# A minibinder for a Bacteroidales pyrophosphokinase

The target was 2-amino-4-hydroxy-6-hydroxymethyldihydropteridine pyrophosphokinase from Bacteroidales.

Target sequence: MHNVFIAFGTNMGNRRRMIEYALILCSDLIGKVVALSEIRASMPVGYDSDHEYLNGVFHLETRLEPEDILARCMAIERELGRVRTPGAGYEDRPIDLDILFYDDAIISKDNLVIPHPRMHERRFVIEPMNDLAPDFVHPTLKKSMKQLLDELNAN

Starting binder sequence: NEEDIDNLLEYKVKSPSGKEINSEDILKEYIKKKGVVPKIVQDQLNVYMDAIKKLIKEELGDDKLENATQSEILKYAMDKGYDIELKPRVRRKR

Here is the predicted structure of the unmutated complex.
């Protein structure tokens, strides 16, 4: 069994329902859902209130290899994209699923980079990761999620 | 024990007939019967989706969900006009 952390973000349609669907699809297609972070709102620059993002992180236990998890994330994104929202706005994808970590693995392939390359700069990732695993050490940066949050707060 | 309950997912389900099920009632009954709190999210999902499946069977008399996955149950319920609301939260003690 492997620990995987998947970031989610959604800014269109019924965003809470997109998260509900994604959670259940991940449980069917990827693995056992251990925990869900607090869900937080953020506003992209220049968007109206209908484009507010909801962000969080899923913690799963899986038997899948990272490339299989990627394929399953892409399949879930496509399935949820088939739920059309009338008057859908600037962003076309109803939900984004990004693999943050797979155990302490370091993977660098054309279509798969783990840990996710710029996650440590993103508050909407680091705050949820602190909900779930504040003591988890980023395998290349050698900093805990807590240390990364402290750095963001000190800017 | 109350700390464990405070960390649970909040689900509400409203059927087309107006019948409502919420997570608080379902989880209290589960805890009473099993003597344990479902701490990990997957165990909570299993309890909720089983309750949704039973509600649909009671209201529609339909055996189509007998071997369905959780995503298939959810999709079928939404197609039949069930309104499912998830209010997930992760609470941290200070």
């Amino acid at each position: 069994m492997h620990n995987v952390f998947i970031a989610f973000g959604t800014n269109m349609g019924n965003r809470r329902r997109m998260i509900e669907y994604a959670l259940i699809l991940c449980s069917d297609l990827i693995g056992k859902v251990v925990a869900l972070s607090e869900i937080r709102a953020s506003m992209p620059v220049g968007y109206d209130s209908d484009h507010e993002y909801l962000n969080g992180v899923f913690h799963l236990e899986t038997r899948l290899e990272p490339e299989d998890i990627l394929a399953r994330c892409m399949a879930i994104e496509r399935e949820l994209g088939r739920v059309r929202t009338p008057g859908a706005g600037y962003e076309d994808r109803p939900i984004d699923l990004d693999i943050l970590f797979y155990d302490d693995a370091i993977i660098s392939k054309d279509n798969l980079v783990i840990p996710h390359p710029r996650m440590h700069e993103r508050r909407f990732v680091i705050e949820p990761m602190n909900d779930l695993a504040p003591d988890f050490v980023h395998p290349t940066l050698k900093k805990s999620m807590k240390q990364l949050l402290d750095e963001l707060n000190a800017n | 024990n109350e700390e464990d309950i405070d960390n649970l997912l909040e689900y509400k389900v409203k059927s087309p007939s107006g019948k409502e099920i919420n997570s608080e009632d379902i989880l209290k009954e589960y805890i009473k019967k099993k003597g344990v709190v479902p701490k990990i999210v997957q165990d909570q999902l299993n309890v909720y989706m089983d309750a949704i499946k039973k509600l649909i069977k009671e209201e529609l008399g339909d055996d189509k969900l007998e071997n369905a996955t959780q995503s298939e149950i959810l999709k079928y319920a939404m197609d039949k006009g069930y309104d499912i609301e998830l209010k997930p939260r992760v609470r941290r003690k200070r």

Every structure and effect reported here came from a computed prediction of the interface, and none was measured.

## The binder's strands and nearby contacts

The first variant was L9M, in strand 1 of the binder, where leucine only grazed target L23 and L36. Predicted binding was on par with that of the starting design, which remained the current lead. Methionine packed against target L36, and binder L45 picked up target I24. Exchanging one hydrophobic side chain for another at this marginal contact seemed to matter little.

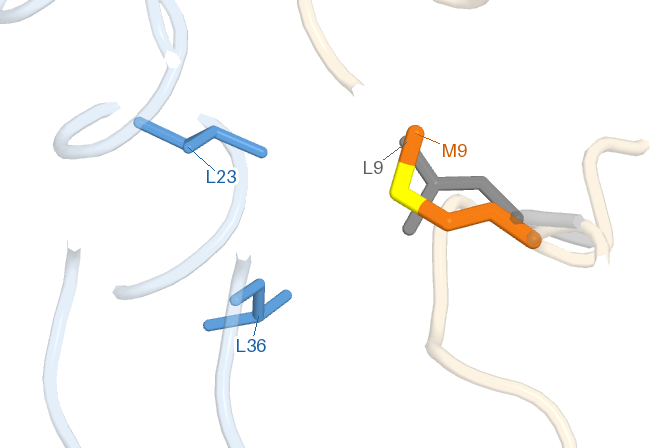
Binder L9M beside target L23 and L36, with the old side chain in gray, the new one in orange and target residues in blue. These views use one predicted model apiece and draw its polar contacts as dashes; only those that persist from model to model count as bonds in the text.

Next came I40T+L86I. Binder I40, in a loop, had packed against target V34, while L86, in strand 3, had packed against target E20 and hydrogen-bonded to it through its own backbone. The change was predicted to hurt binding and was dropped. Threonine made no lasting contact, and neighbouring binder V41 lost its backbone hydrogen bond to target V34 and its packing on A35. I86 kept the bond to E20 but packed against target I24 instead. A smaller, more polar residue at 40 may have loosened the hold on the target's strand, although either substitution could have been responsible.

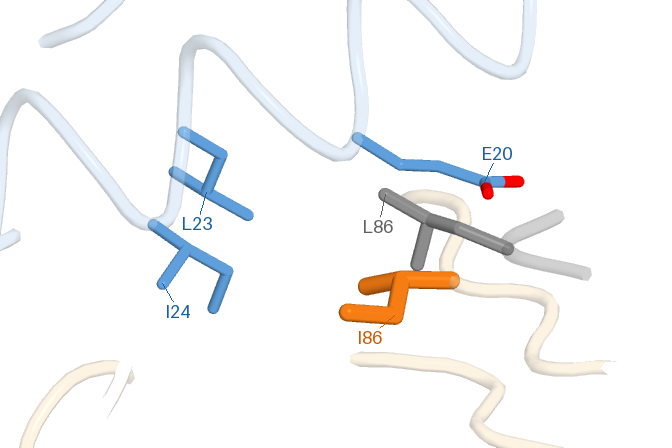
Binder L86I with target E20, L23 and I24.

M78F altered a methionine in the binder's helix 3 that rested on target Y21. Once it was introduced, the modelled interaction persisted essentially unaltered, and M78 stayed. Phenylalanine touched both R17 and Y21 of the target, so the site apparently had room for a ring without rewarding it.

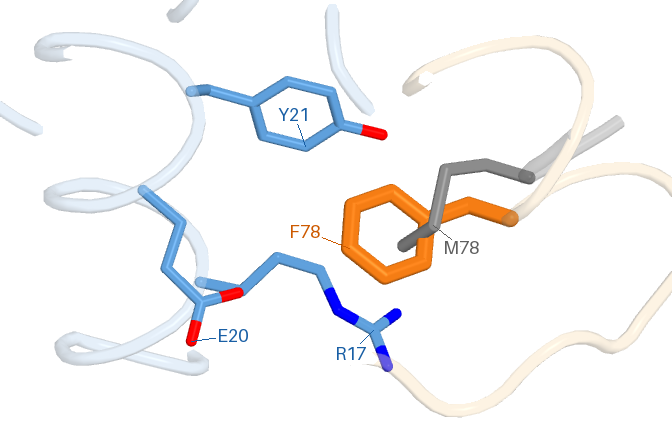
Binder M78F with target R17, E20 and Y21.

L86D+R92L replaced the binder leucine lying against target E20 and a loop arginine with no stable partner. The pair reduced predicted affinity and was not kept. D86 lost both the packing and the backbone hydrogen bond, while L92 reached target D131. Repulsion between aspartate and the target's glutamate was a plausible cause, but the two substitutions were not separated.

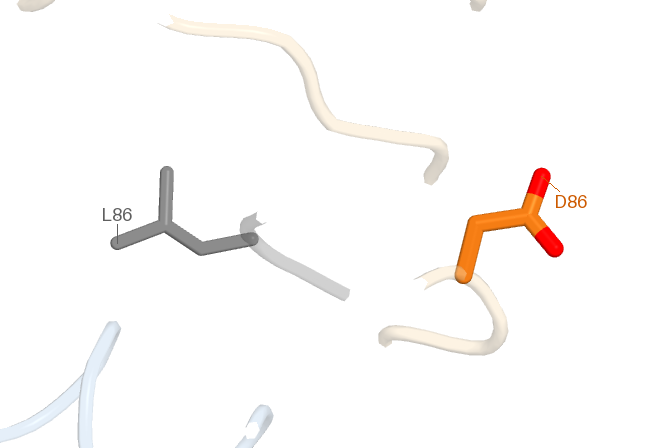
Binder L86D, with the old binder overlaid on the new pose and no target residue near enough to be drawn.

L86R, on its own, put a positive charge at the same site beside target E20. Its computed affinity came out behind the current lead, so leucine was retained. Arginine only brushed target R16, E20, L36 and I39, with no salt bridge. The backbone bond to E20 disappeared, and binder P88 came off target L36 and I39. The position probably depended more on a well-fitting side chain that kept strand 3 seated than on complementary charge.

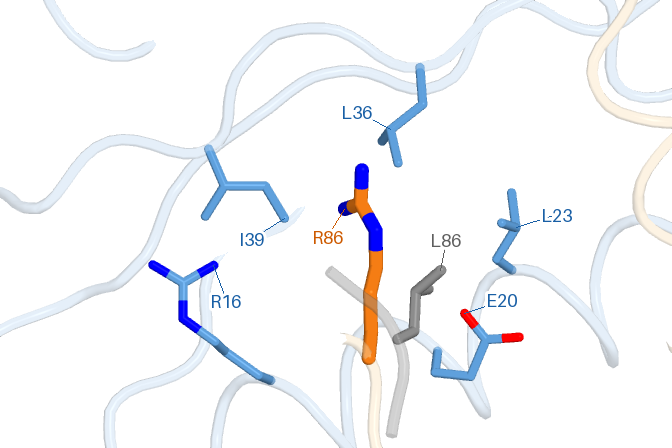
Binder L86R with target R16, E20, L23, L36 and I39.

## Helix 3 and the target's helix

Q70N shortened a glutamine in the binder's helix 3 that had hydrogen-bonded to target S27 and, through its backbone, to D28. As a result, predicted affinity was gained, and this variant became the current lead. Asparagine made neither bond and only skimmed target I24 and D28, while binder N7 gained packing on target A35. These contacts did not readily explain the improvement. The glutamine's bonds may have been worth little, since polar groups at a surface can also bond to water.

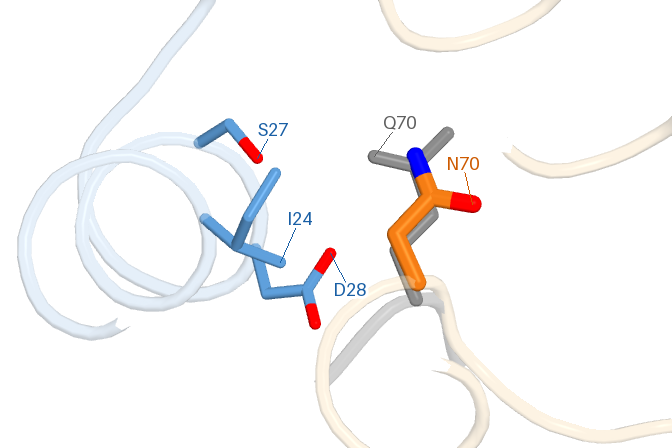
Binder Q70N with target I24, S27 and D28.

L74Y+M78F placed two aromatic residues on helix 3. In the current lead, L74 packed against target Y21 and I24, and M78 against target R17 and Y21. Expected binding was level with that of the current lead, and the pair was set aside. Tyrosine kept the leucine's contacts and also packed against and hydrogen-bonded to target E20. F78 touched only R17, and binder L45 lost target L23. Gains and losses may have cancelled.

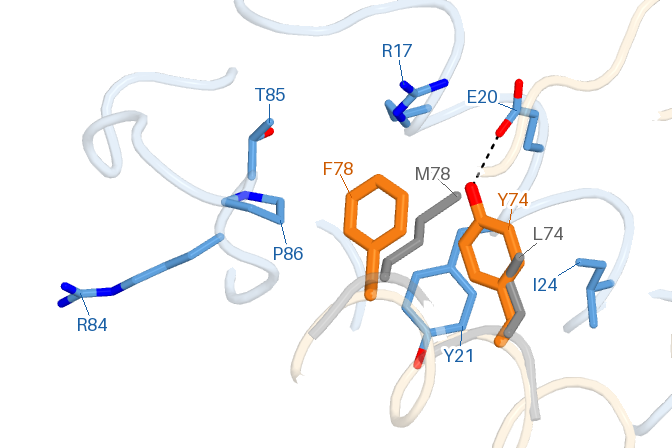
Binder L74Y+M78F with target R17, E20, Y21, I24, R84, T85 and P86.

L8P+L74Y again replaced the leucine on target Y21 and I24, this time along with a binder loop leucine that had no regular target contact. The change helped predicted binding, and both substitutions joined Q70N in the current lead. Y74 kept the packing and again hydrogen-bonded to target E20, while P8 remained out of contact. Binder L45 lost target L23, and M78 lost target Y21.

Tyrosine plausibly suited this spot because its ring could cover nonpolar surface while its hydroxyl reached a carboxylate. Proline may have stiffened its loop. Neither was tried alone, and the same E20 bond had appeared in the previous variant without a gain, so the credit belonged to the pair.

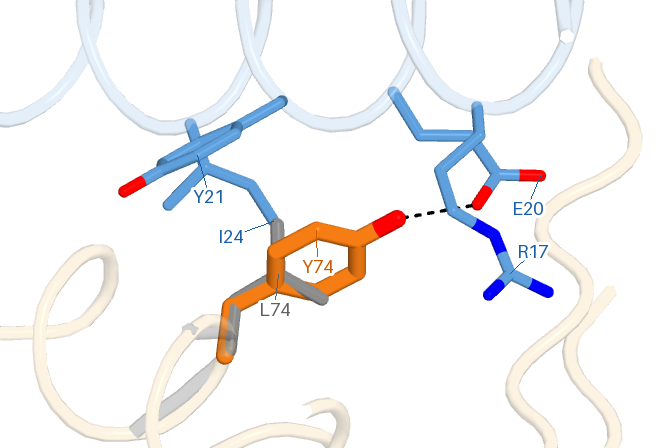
Binder L74Y with target R17, E20, Y21 and I24.

## Helix 2 and the target's strand

L45F+V90T changed the leucine in the binder's helix 2 that packed against target I24, and a loop valine that lightly touched target E38. Once these were introduced, the modelled interaction weakened sharply, and the variant was discarded. F45 still packed against I24 and T90 still grazed E38, so the contacts did not account for so large a loss. A rigid ring might have crowded the space around I24, which binder Y74 and L86 also occupied, but a role for V90T could not be excluded.

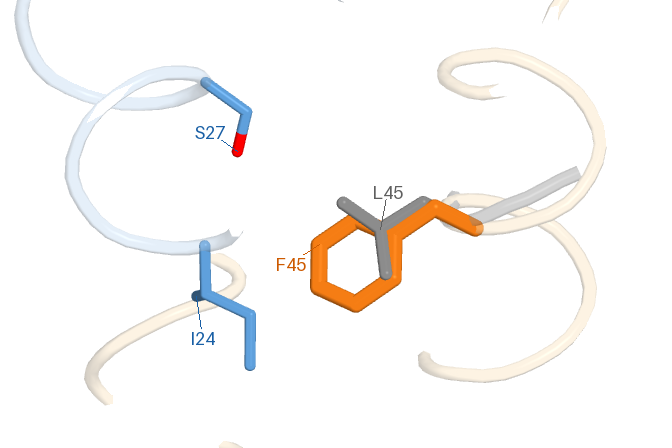
Binder L45F with target I24 and S27.

In V41L+L86P, the first substitution replaced a helix 2 valine that packed against target V33, V34 and A35 and shared a backbone hydrogen bond with V34. The second replaced the leucine that held target E20 and by now also touched I24. The pair lowered predicted affinity and was not carried forward.

The binder shifted on the target. L41 kept the backbone bond but traded packing on V34 for target L36, and P86 lay against target R16, R17 and E20, keeping its bond to E20 but leaving I24. Binder I40 lost V34, and binder N7 lost target A35 and L36. Extra length at 41 or proline's constraint on strand 3 could have caused the displacement.

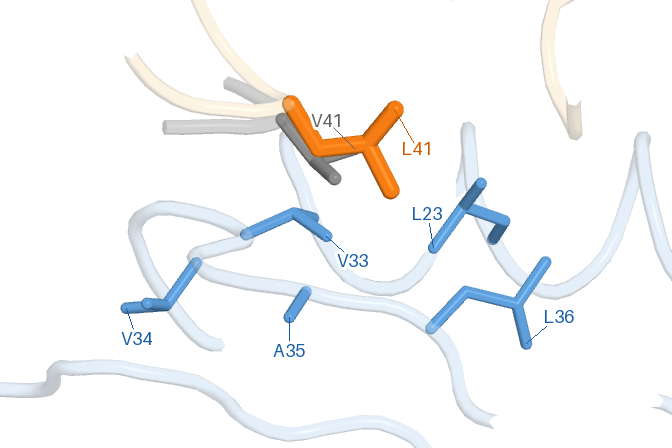
Binder V41L with target L23, V33, V34, A35 and L36.

V41M+R92N changed the same valine on target V33, V34 and A35, along with the unpartnered loop arginine. Its computed affinity came out even with the current lead, which was kept. Like leucine, methionine reached target L36 and gave up packing on V34, and it also lost the backbone bond. N92 found no partner. Elsewhere, binder I40 and P88 lost packing, while binder S71, Y74 and M78 gained contacts along the target's helix, perhaps in compensation. A longer side chain at 41 thus seemed tolerable, at least when flexible.

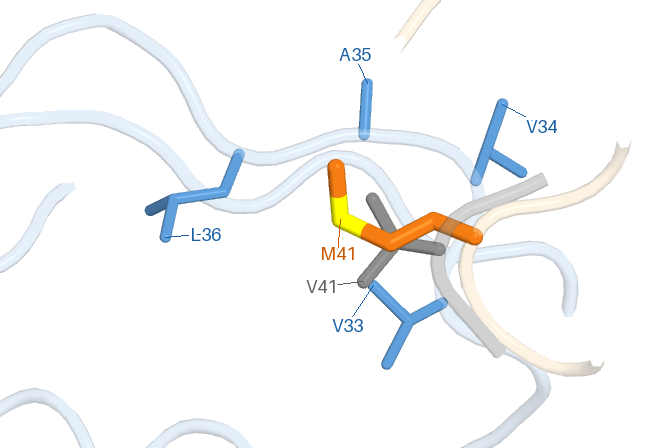
Binder V41M with target V33, V34, A35 and L36.

## Helix 3, strand 3 and the adjoining loop

N70P+E85F altered two lightly engaged binder residues: N70, near target I24 and D28, and E85, in strand 3 near target E20. With this pair, predicted affinity was lost, and neither substitution was adopted. P70 packed against D28, and F85 only skirted target R17 and E20. The contacts offered no clear cause. Proline may have disturbed the local backbone, or phenylalanine may have been left exposed among charged residues.

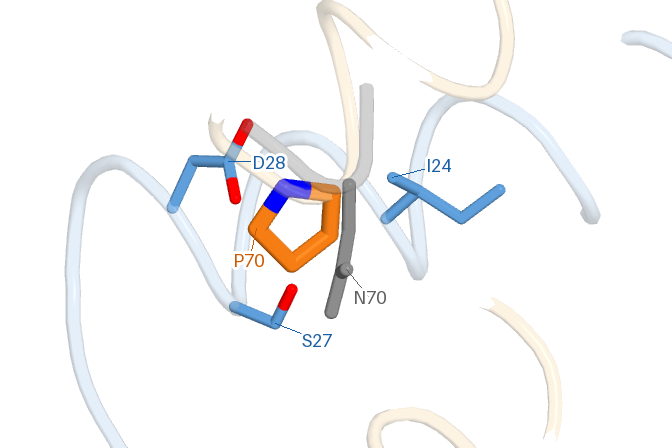
Binder N70P with target I24, S27 and D28.

M78F was then tried in the current lead, where the methionine packed only against target R17. Predicted binding was comparable with that of the current lead, so M78 again stayed. The ring moved to target P86, and binder V90 gained a backbone hydrogen bond to target E38 and packing on D131. Phenylalanine had found different partners in different variants with no benefit, suggesting a permissive position.

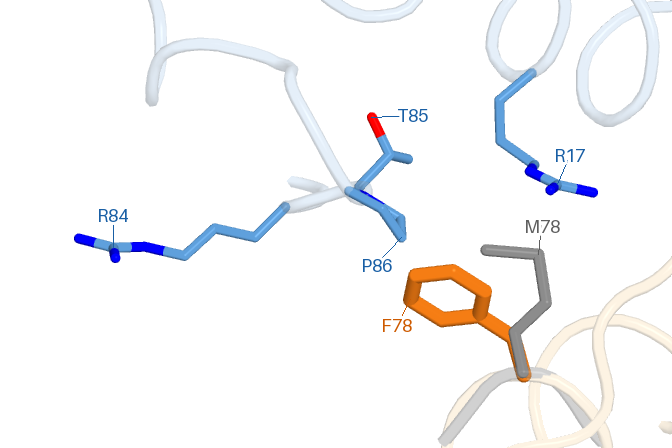
Binder M78F with target R17, R84, T85 and P86.

D83A+E85Q removed two negative charges from the binder's strand 3. D83 had formed a salt bridge with target R17, and E85 had made only glancing contact with target E20. The change was neutral for predicted binding and was not retained. Alanine lost the bridge, and glutamine stayed just within reach of E20. The bridge may have contributed little, as is common for exposed ion pairs, or removing a charge near E20 may have offset its loss.

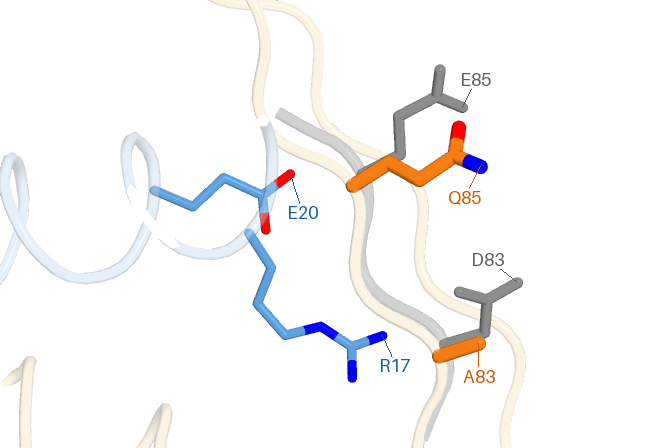
Binder D83A+E85Q with target R17 and E20.

R91P replaced a binder loop arginine that had no persistent contact with the target. The modelled interaction remained much as before, and the current lead stood. Proline made no contact either, so this position probably lay outside the interface.

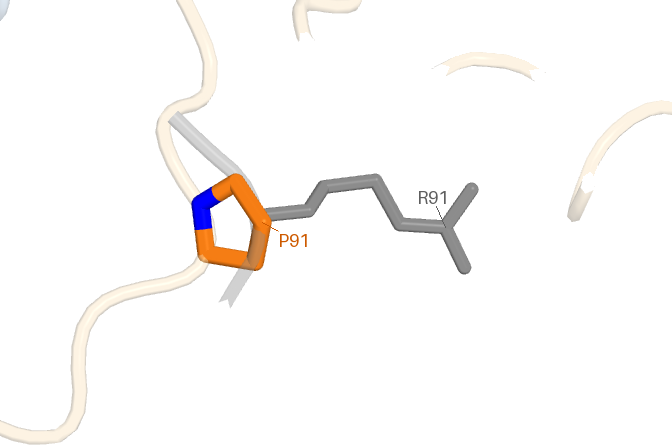
Binder R91P, with no target residue close enough to be shown.

## The whole complex

The best design overall carried L8P+Q70N+L74Y. It was predicted to bind far better than the starting design, and its interface was modelled with confidence.

Final binder sequence: NEEDIDNPLEYKVKSPSGKEINSEDILKEYIKKKGVVPKIVQDQLNVYMDAIKKLIKEELGDDKLENATNSEIYKYAMDKGYDIELKPRVRRKR

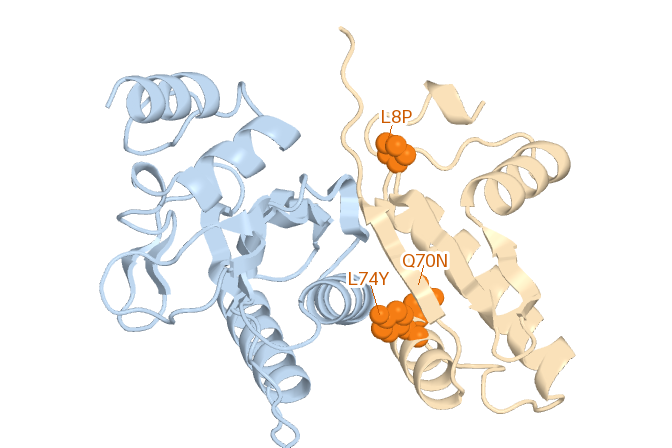
The final complex, with the target in pale blue, the binder in pale orange and side chains that differ from the start as orange spheres.

## What the target wants from a binder

The predictions favored a binder that held both the target's helix, from R17 to D28, and its strand, from K32 to L36. Along the strand, binder I40 and V41 supplied hydrophobic packing, and V41 and Q42 made backbone hydrogen bonds. On the helix, target I24 gathered binder L45, M49, Y74 and L86, while the small hydroxyl-bearing T69 and S71 bonded to target D28. Binder P88 covered target L36 and I39. Positions 42, 49, 69, 71 and 88 were never varied, so their importance rested on contacts alone.

The favored choices were asparagine over glutamine at 70, tyrosine at 74 together with proline at 8, and leucine at 86. Every variant that replaced L86 fared worse, although only arginine was tried alone. The predictions also argued against I40T+L86I, V41L+L86P, N70P+E85F and especially L45F+V90T as combinations. Positions 9, 78 and 91 accepted the substitutions tried, and the D83 salt bridge was dispensable alongside E85Q. Adding contacts did not by itself bring a predicted gain.